# Substitutions in a minibinder against a YdhG-like domain-containing protein

The target is a YdhG-like domain-containing protein from Pseudomonadota.

Target sequence: MAEPKTKPTSQSLADFLAGQPDARRRDCEAIDAMMREASGEPAVMWGAIVGYGRYLAPRADGSAYEWPMIGFSPRKQALVLYLMADFEQQAALLSKVGKHTTSKACLYIKRLSDVDAGVLRQMIERSVAAMEPRRIR

Starting binder sequence: SSEEKREVLREARAQARAAARRLGGRHARAIDEKYRSFLRSVRPHLAEDDDDPMKWALRKLVPELQAL

Here is the predicted structure of the unmutated complex.
């Protein structure tokens, strides 16, 4: 029976961020504020993912597991924002957000100062809205 | 880890096969397109230490297949 290795833990966000350089920690705190505001959820650590909200992700075999609705991770080379938005449909916002790269569900930024905070907040809000029908209370 | 990445790839294939069984041959091209798009998106991450981009890509693939 394959359970996901990523599960919520009891580590506080403050303890997780204490290990980050000051500039990175401040960026993470600002992203945390945006994600809490957009989702209405507290930060919960899922390994190295700072996650907000939960939903049931189905497997092909009919089982399901919990996953955060949105989140972020400070990584060595980037701040990674996990946004479930369809980036093709958000092309206009991406064109205005500032310095970034993307993968399927991930937005990568080097520093929060490289991006427009208002545009980033909108992208986070749209990702929460997209996931809202699946949210577990 | 390599094990986590292999599990993501295995599940993505299983999701595509389940979609094919559910929807039948009429949707085979659309299912294949979603699956190939997923494979393209995760290929840059295969050699990375971080498994999370591939895990999140899988979570995006599932609703894309369900919407067909």
């Amino acid at each position: 029976m394959a359970e996901p290795k990523t599960k919520p833990t009891s580590q506080s966000l403050a303890d997780f961020l204490a290990g980050q350089p000051d500039a990175r920690r401040r960026d993470c705190e600002a992203i945390d504020a945006m994600m809490r505001e957009a989702s209405g959820e507290p930060a919960v650590m899922w390994g190295a993912i700072v996650g907000y909200g939960r939903y049931l992700a189905p497997r092909a075999d009919g089982s399901a597991y919990e996953w955060p609705m949105i989140g972020f991770s400070p990584r060595k080379q980037a701040l990674v924002l996990y946004l479930m938005a369809d980036f093709e449909q958000q092309a206009a916002l991406l064109s205005k957000v500032g310095k970034h790269t993307t993968s399927k569900a991930c937005l990568y930024i080097k520093r929060l100062s490289d991006v427009d905070a208002g545009v980033l907040r909108q992208m986070i809000e749209r990702s929460v809205a997209a996931m809202e029908p699946r949210r577990i209370r | 880890s390599s094990e986590e990445k292999r599990e993501v790839l295995r599940e993505a294939r299983a999701q595509a096969r389940a979609a094919a069984r559910r929807l039948g041959g009429r949707h085979a091209r659309a299912i294949d397109e979603k699956y190939r798009s997923f494979l393209r998106s995760v290929r840059p991450h295969l050699a990375e230490d971080d498994d999370d981009p591939m895990k999140w890509a899988l979570r995006k693939l599932v609703p894309e297949l369900q919407a067909l």

All structures and effects on binding reported here come from computation, not experiment.

1. Following substitution of E to Y at position 64, in helix 3, the binder is predicted to bind far more weakly. E64 forms a salt bridge with target K104, whereas the uncharged tyrosine finds no stable partner. Binder H45 also loses its hydrogen bond to target S103. An acidic side chain appears better suited beside this lysine.

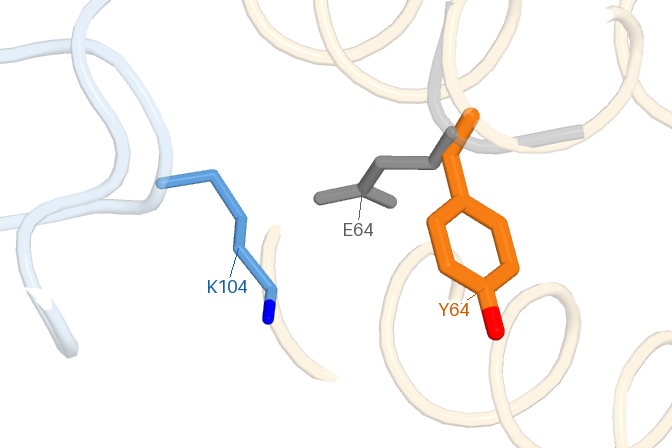
E to Y at position 64 near target K104, with the old side chain gray, the new one orange and the target residue blue. Throughout, dashed lines are the polar contacts of just the one model drawn; the text follows the consensus of the predictions, so the two can differ.

2. Introducing P to L at position 63 and Q to E at position 66 increases predicted affinity. Both original helix 3 residues only graze the target. L63 packs against target M84, M131 and R134, and E66 forms a salt bridge with R134. Hydrophobic packing and charge pairing may both contribute, but neither is tested alone. This candidate becomes the baseline.

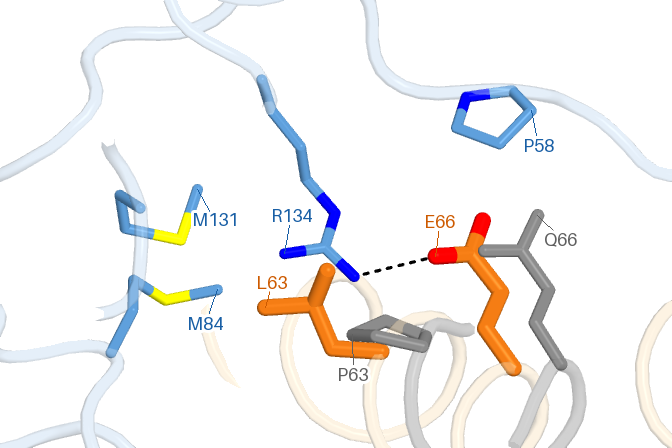
P to L at position 63 and Q to E at position 66, with target P58, M84, M131 and R134.

3. The candidate with R to Q at position 59, in helix 3, is computed to bind better than the baseline. Glutamine keeps the hydrogen bond to target Y65 and the packing against W67. It gives up packing on Y65 but adds a hydrogen bond to target Y55 and contact with M84, suggesting that a shorter, neutral amide fits this aromatic patch. The substitution is carried forward.

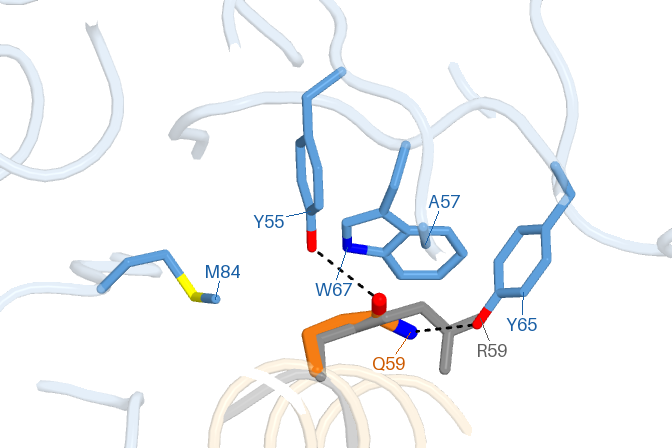
R to Q at position 59, with target Y55, Y65, W67 and M84.

4. E to W at position 11 with W to L at position 56 gives what is expected to be a far worse binder. In the baseline, E11 in helix 1 contacts target R59 and the A60 backbone, while W56 in helix 3 lies against target I49, W67, P68, I70, Y82 and M84. The candidate cannot be placed reliably on the target, so its contacts are unknown and neither substitution can be singled out.

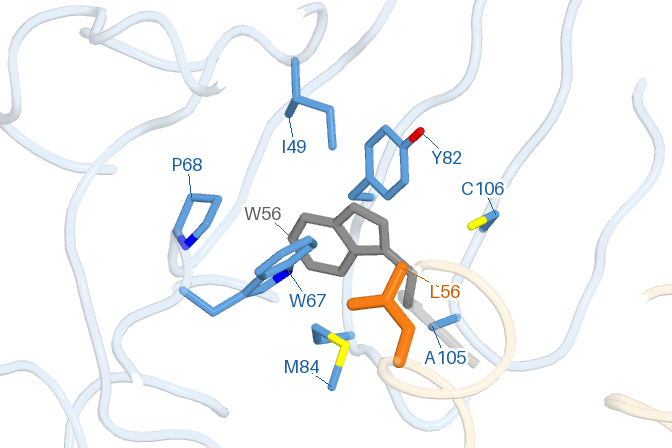
W to L at position 56, with target I49, W67, P68, Y82 and M84.

5. Following K to A at position 55 and E to L at position 64, modelled binding is weaker. A55, in helix 3, still touches target W67 but cannot make the lysine's hydrogen bond to target T6. L64 forfeits the salt bridge to target K104. Either polar loss could be responsible.

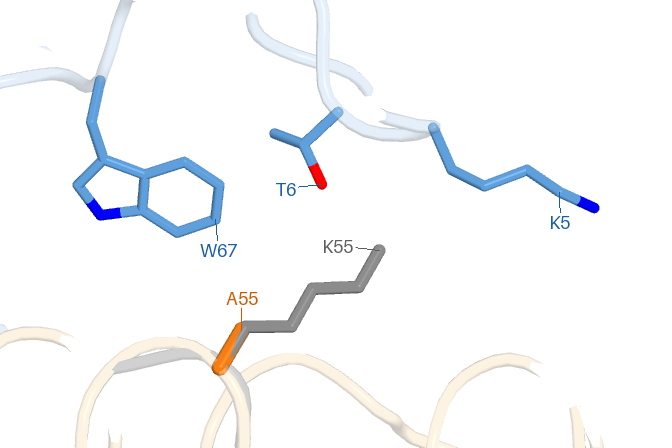
K to A at position 55, with target K5, T6 and W67.

6. Introducing K to R at position 55 and W to M at position 56 greatly decreases predicted affinity. R55 trades the hydrogen bond to target T6 for contact with P4, and M56 reaches only target W67 and Y82. Binder H45 and A57 also lose contacts, although K60 gains one with target A105. Reduced packing at position 56 is a plausible cause, but the pair does not isolate it.

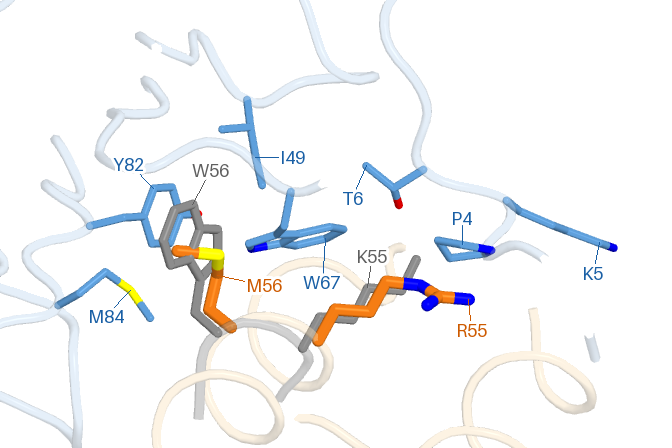
K to R at position 55 and W to M at position 56, with target P4, T6, W67 and Y82.

7. The candidate with K to H at position 60, in helix 3, is computed to bind about as well as the baseline and is not retained. K60 hydrogen-bonds to the backbone of target M84 and A85 and rests against K104, whereas histidine makes only glancing contact. The salt bridge from binder E64 also disappears, so its loss alone may not explain candidate 1.

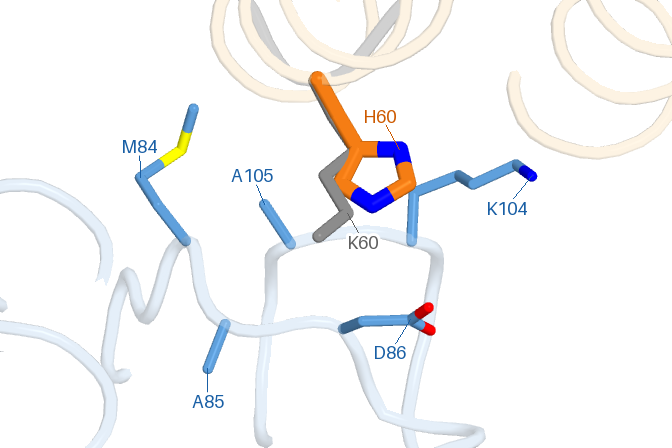
K to H at position 60, with target M84, A85, K104 and A105.

8. E to D at position 48 with K to R at position 60 is expected to be a neutral change. Neither acid at loop position 48 engages the target steadily. R60 keeps the backbone hydrogen bond to target M84 and lies along A85, D86 and K104, apparently an adequate replacement for lysine. Binder H45 loses its hydrogen bond without evident cost.

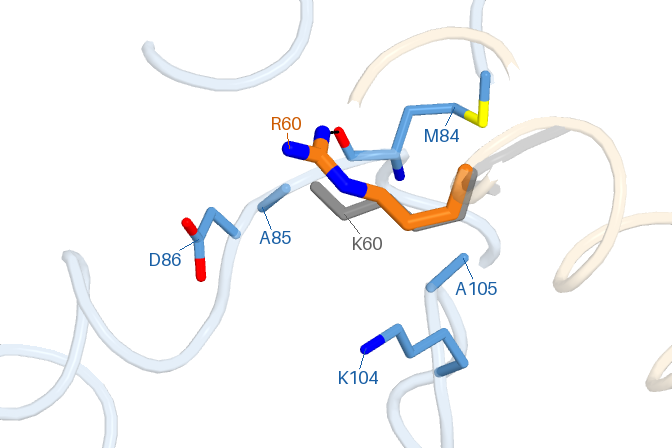
K to R at position 60, with target M84, A85, D86 and K104.

9. Following H to F at position 45 and L to R at position 58, predicted binding is about as strong as before. In helix 2, F45 replaces the hydrogen bond to target S103 with packing. Position 58 in helix 3 remains marginal, and binder Q59 gains packing against target Y65. The bond to S103 again looks dispensable.

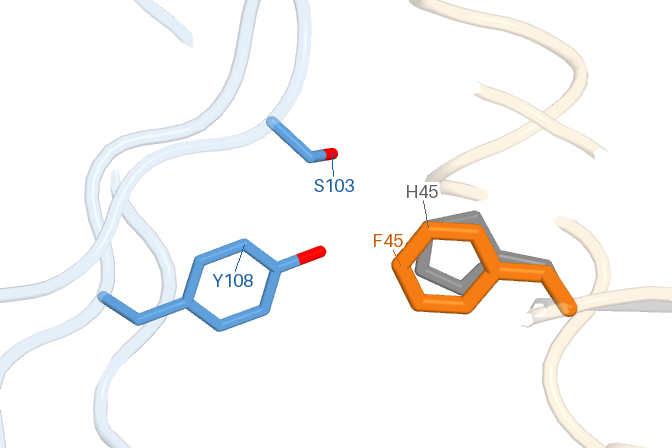
H to F at position 45, with target S103 and Y108.

10. Introducing Q to Y at position 15, in helix 1, leaves predicted affinity essentially unchanged. Glutamine hydrogen-bonds to the backbone of target P58 and touches A60, while the ring lies across target P58, R59 and A60. Binder E66 loses its salt bridge to target R134. Broader packing may offset the polar losses.

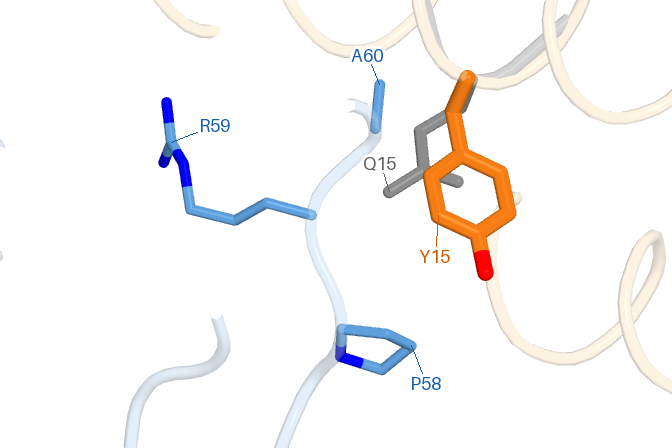
Q to Y at position 15, with target P58, R59 and A60.

11. The candidate with L to V at position 63 is judged equivalent to the baseline in modelled binding. Valine retains target M131 and R134 but no longer reaches M84. Binder K60 loses its bond to the M84 backbone and gains contact with target A105. A smaller branched hydrophobic residue seems sufficient here.

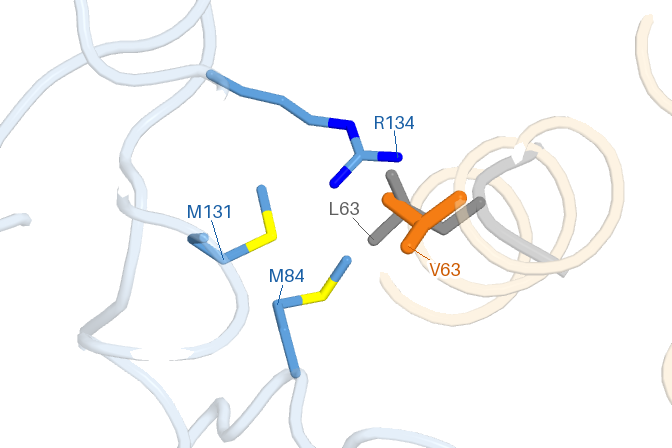
L to V at position 63, with target M84, M131 and R134.

12. W to M at position 56, on its own, is expected to give a far worse binder. Methionine keeps target W67, Y82 and M84 but loses I49, P68 and I70, and binder Q59 no longer packs against M84. New contacts from binder E48 to target R75 and binder K60 to target A105 do not compensate. The broad indole ring probably fills this hydrophobic site as smaller side chains cannot, consistent with candidates 4 and 6.

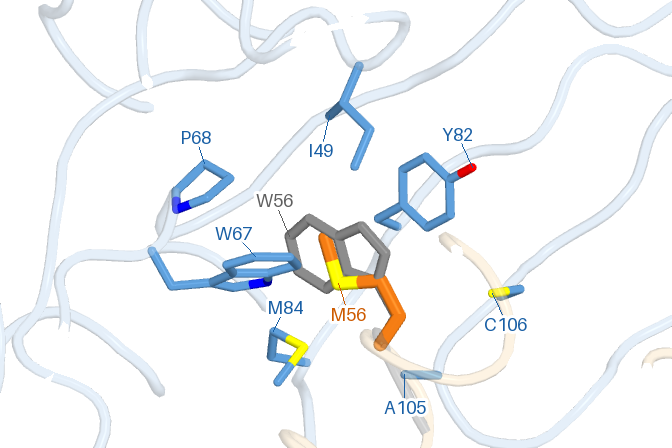
W to M at position 56, with target I49, W67, P68, Y82 and M84.

13. Following K to R at position 55 and L to A at position 63, the binder is predicted to bind more weakly. R55 preserves the lysine's contacts with target T6 and W67, whereas A63 loses target M131 and only brushes M84 and R134. The contacts suggest that alanine is too small, although it is not tested separately.

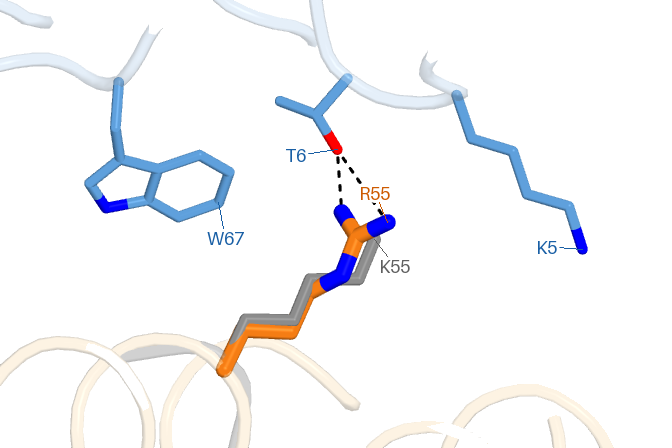
K to R at position 55, with target K5, T6 and W67.

14. Introducing Q to L at position 15 and L to G at position 58 decreases predicted affinity. L15 packs against target R59 and A60 but lacks the hydrogen bond to P58, and G58 loses a faint contact with target Y65. Glycine may also destabilize helix 3, but the contacts do not settle the cause.

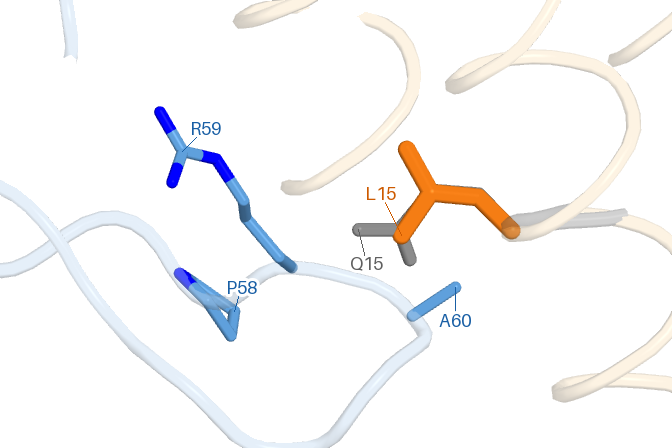
Q to L at position 15, with target P58, R59 and A60.

15. The candidate with A to S at position 18 and K to Y at position 60 roughly matches the baseline in computed binding. Position 18, in helix 1, only skims target A60 either way. Y60 packs against target M84, A85, D86 and K104, replacing the lysine's backbone hydrogen bonds with one to D86. Positive charge appears unnecessary at position 60.

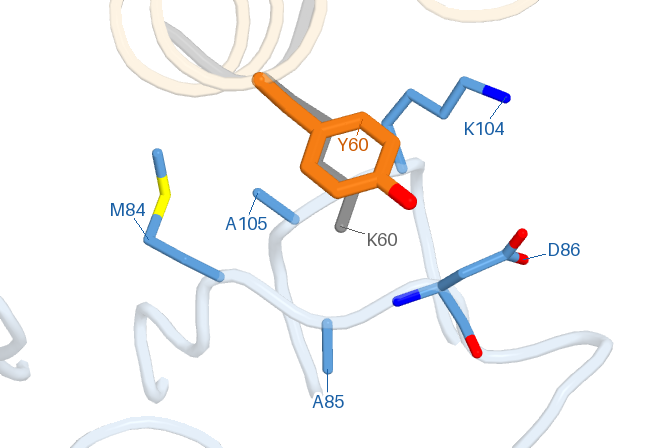
K to Y at position 60, with target M84, A85, D86 and K104.

16. P to Q at position 53, in helix 3, is expected to be neutral for binding. Proline scarcely reaches target C106 and Y108. Glutamine packs against both and against target R75, and hydrogen-bonds to Y108, while binder H45 loses its bond to target S103. The contacts do not explain why no gain follows.

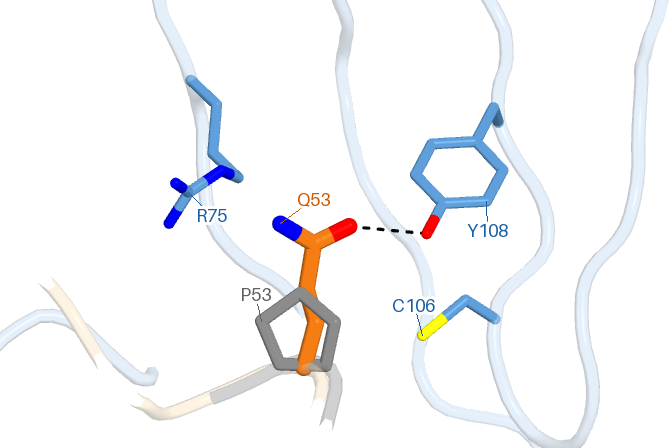
P to Q at position 53, with target R75, C106 and Y108.

The best design is candidate 3, which is predicted to bind far better than the start, with a confidently modelled interface. It carries R to Q at position 59, P to L at position 63 and Q to E at position 66. No later substitution is retained.

Final binder sequence: SSEEKREVLREARAQARAAARRLGGRHARAIDEKYRSFLRSVRPHLAEDDDDPMKWALQKLVLELEAL

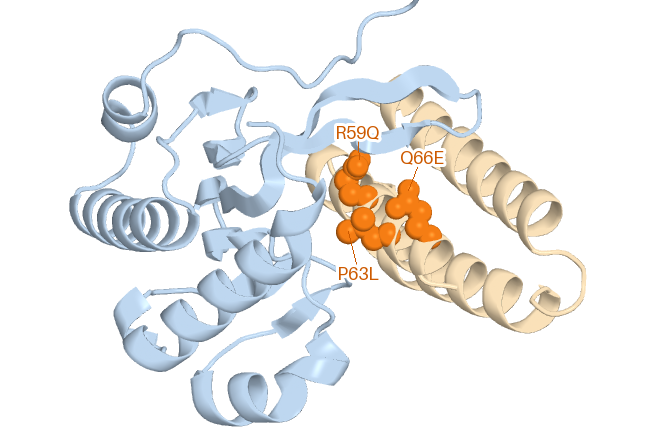
The final complex, with the target pale blue, the binder pale orange and side chains that differ from the start as orange spheres.

The predictions favor an interface carried mainly by binder helix 3. They favor tryptophan at position 56 against the hydrophobic site around target W67 and Y82, and glutamine at 59 to hydrogen-bond with target Y55 and Y65. Leucine or valine at 63 suits the surface by target M131 and R134. Glutamate is preferred at 64, beside target K104, and is compatible at 66, although its separate benefit there is unproven. Binder positions 45, 53 and 60 tolerate the alternatives tried without gain. The clearest things to avoid are a smaller residue at 56 and tyrosine at 64. Alanine at 55 or 63, leucine at 15 or 64 and glycine at 58 are also suspect, on evidence from paired substitutions only.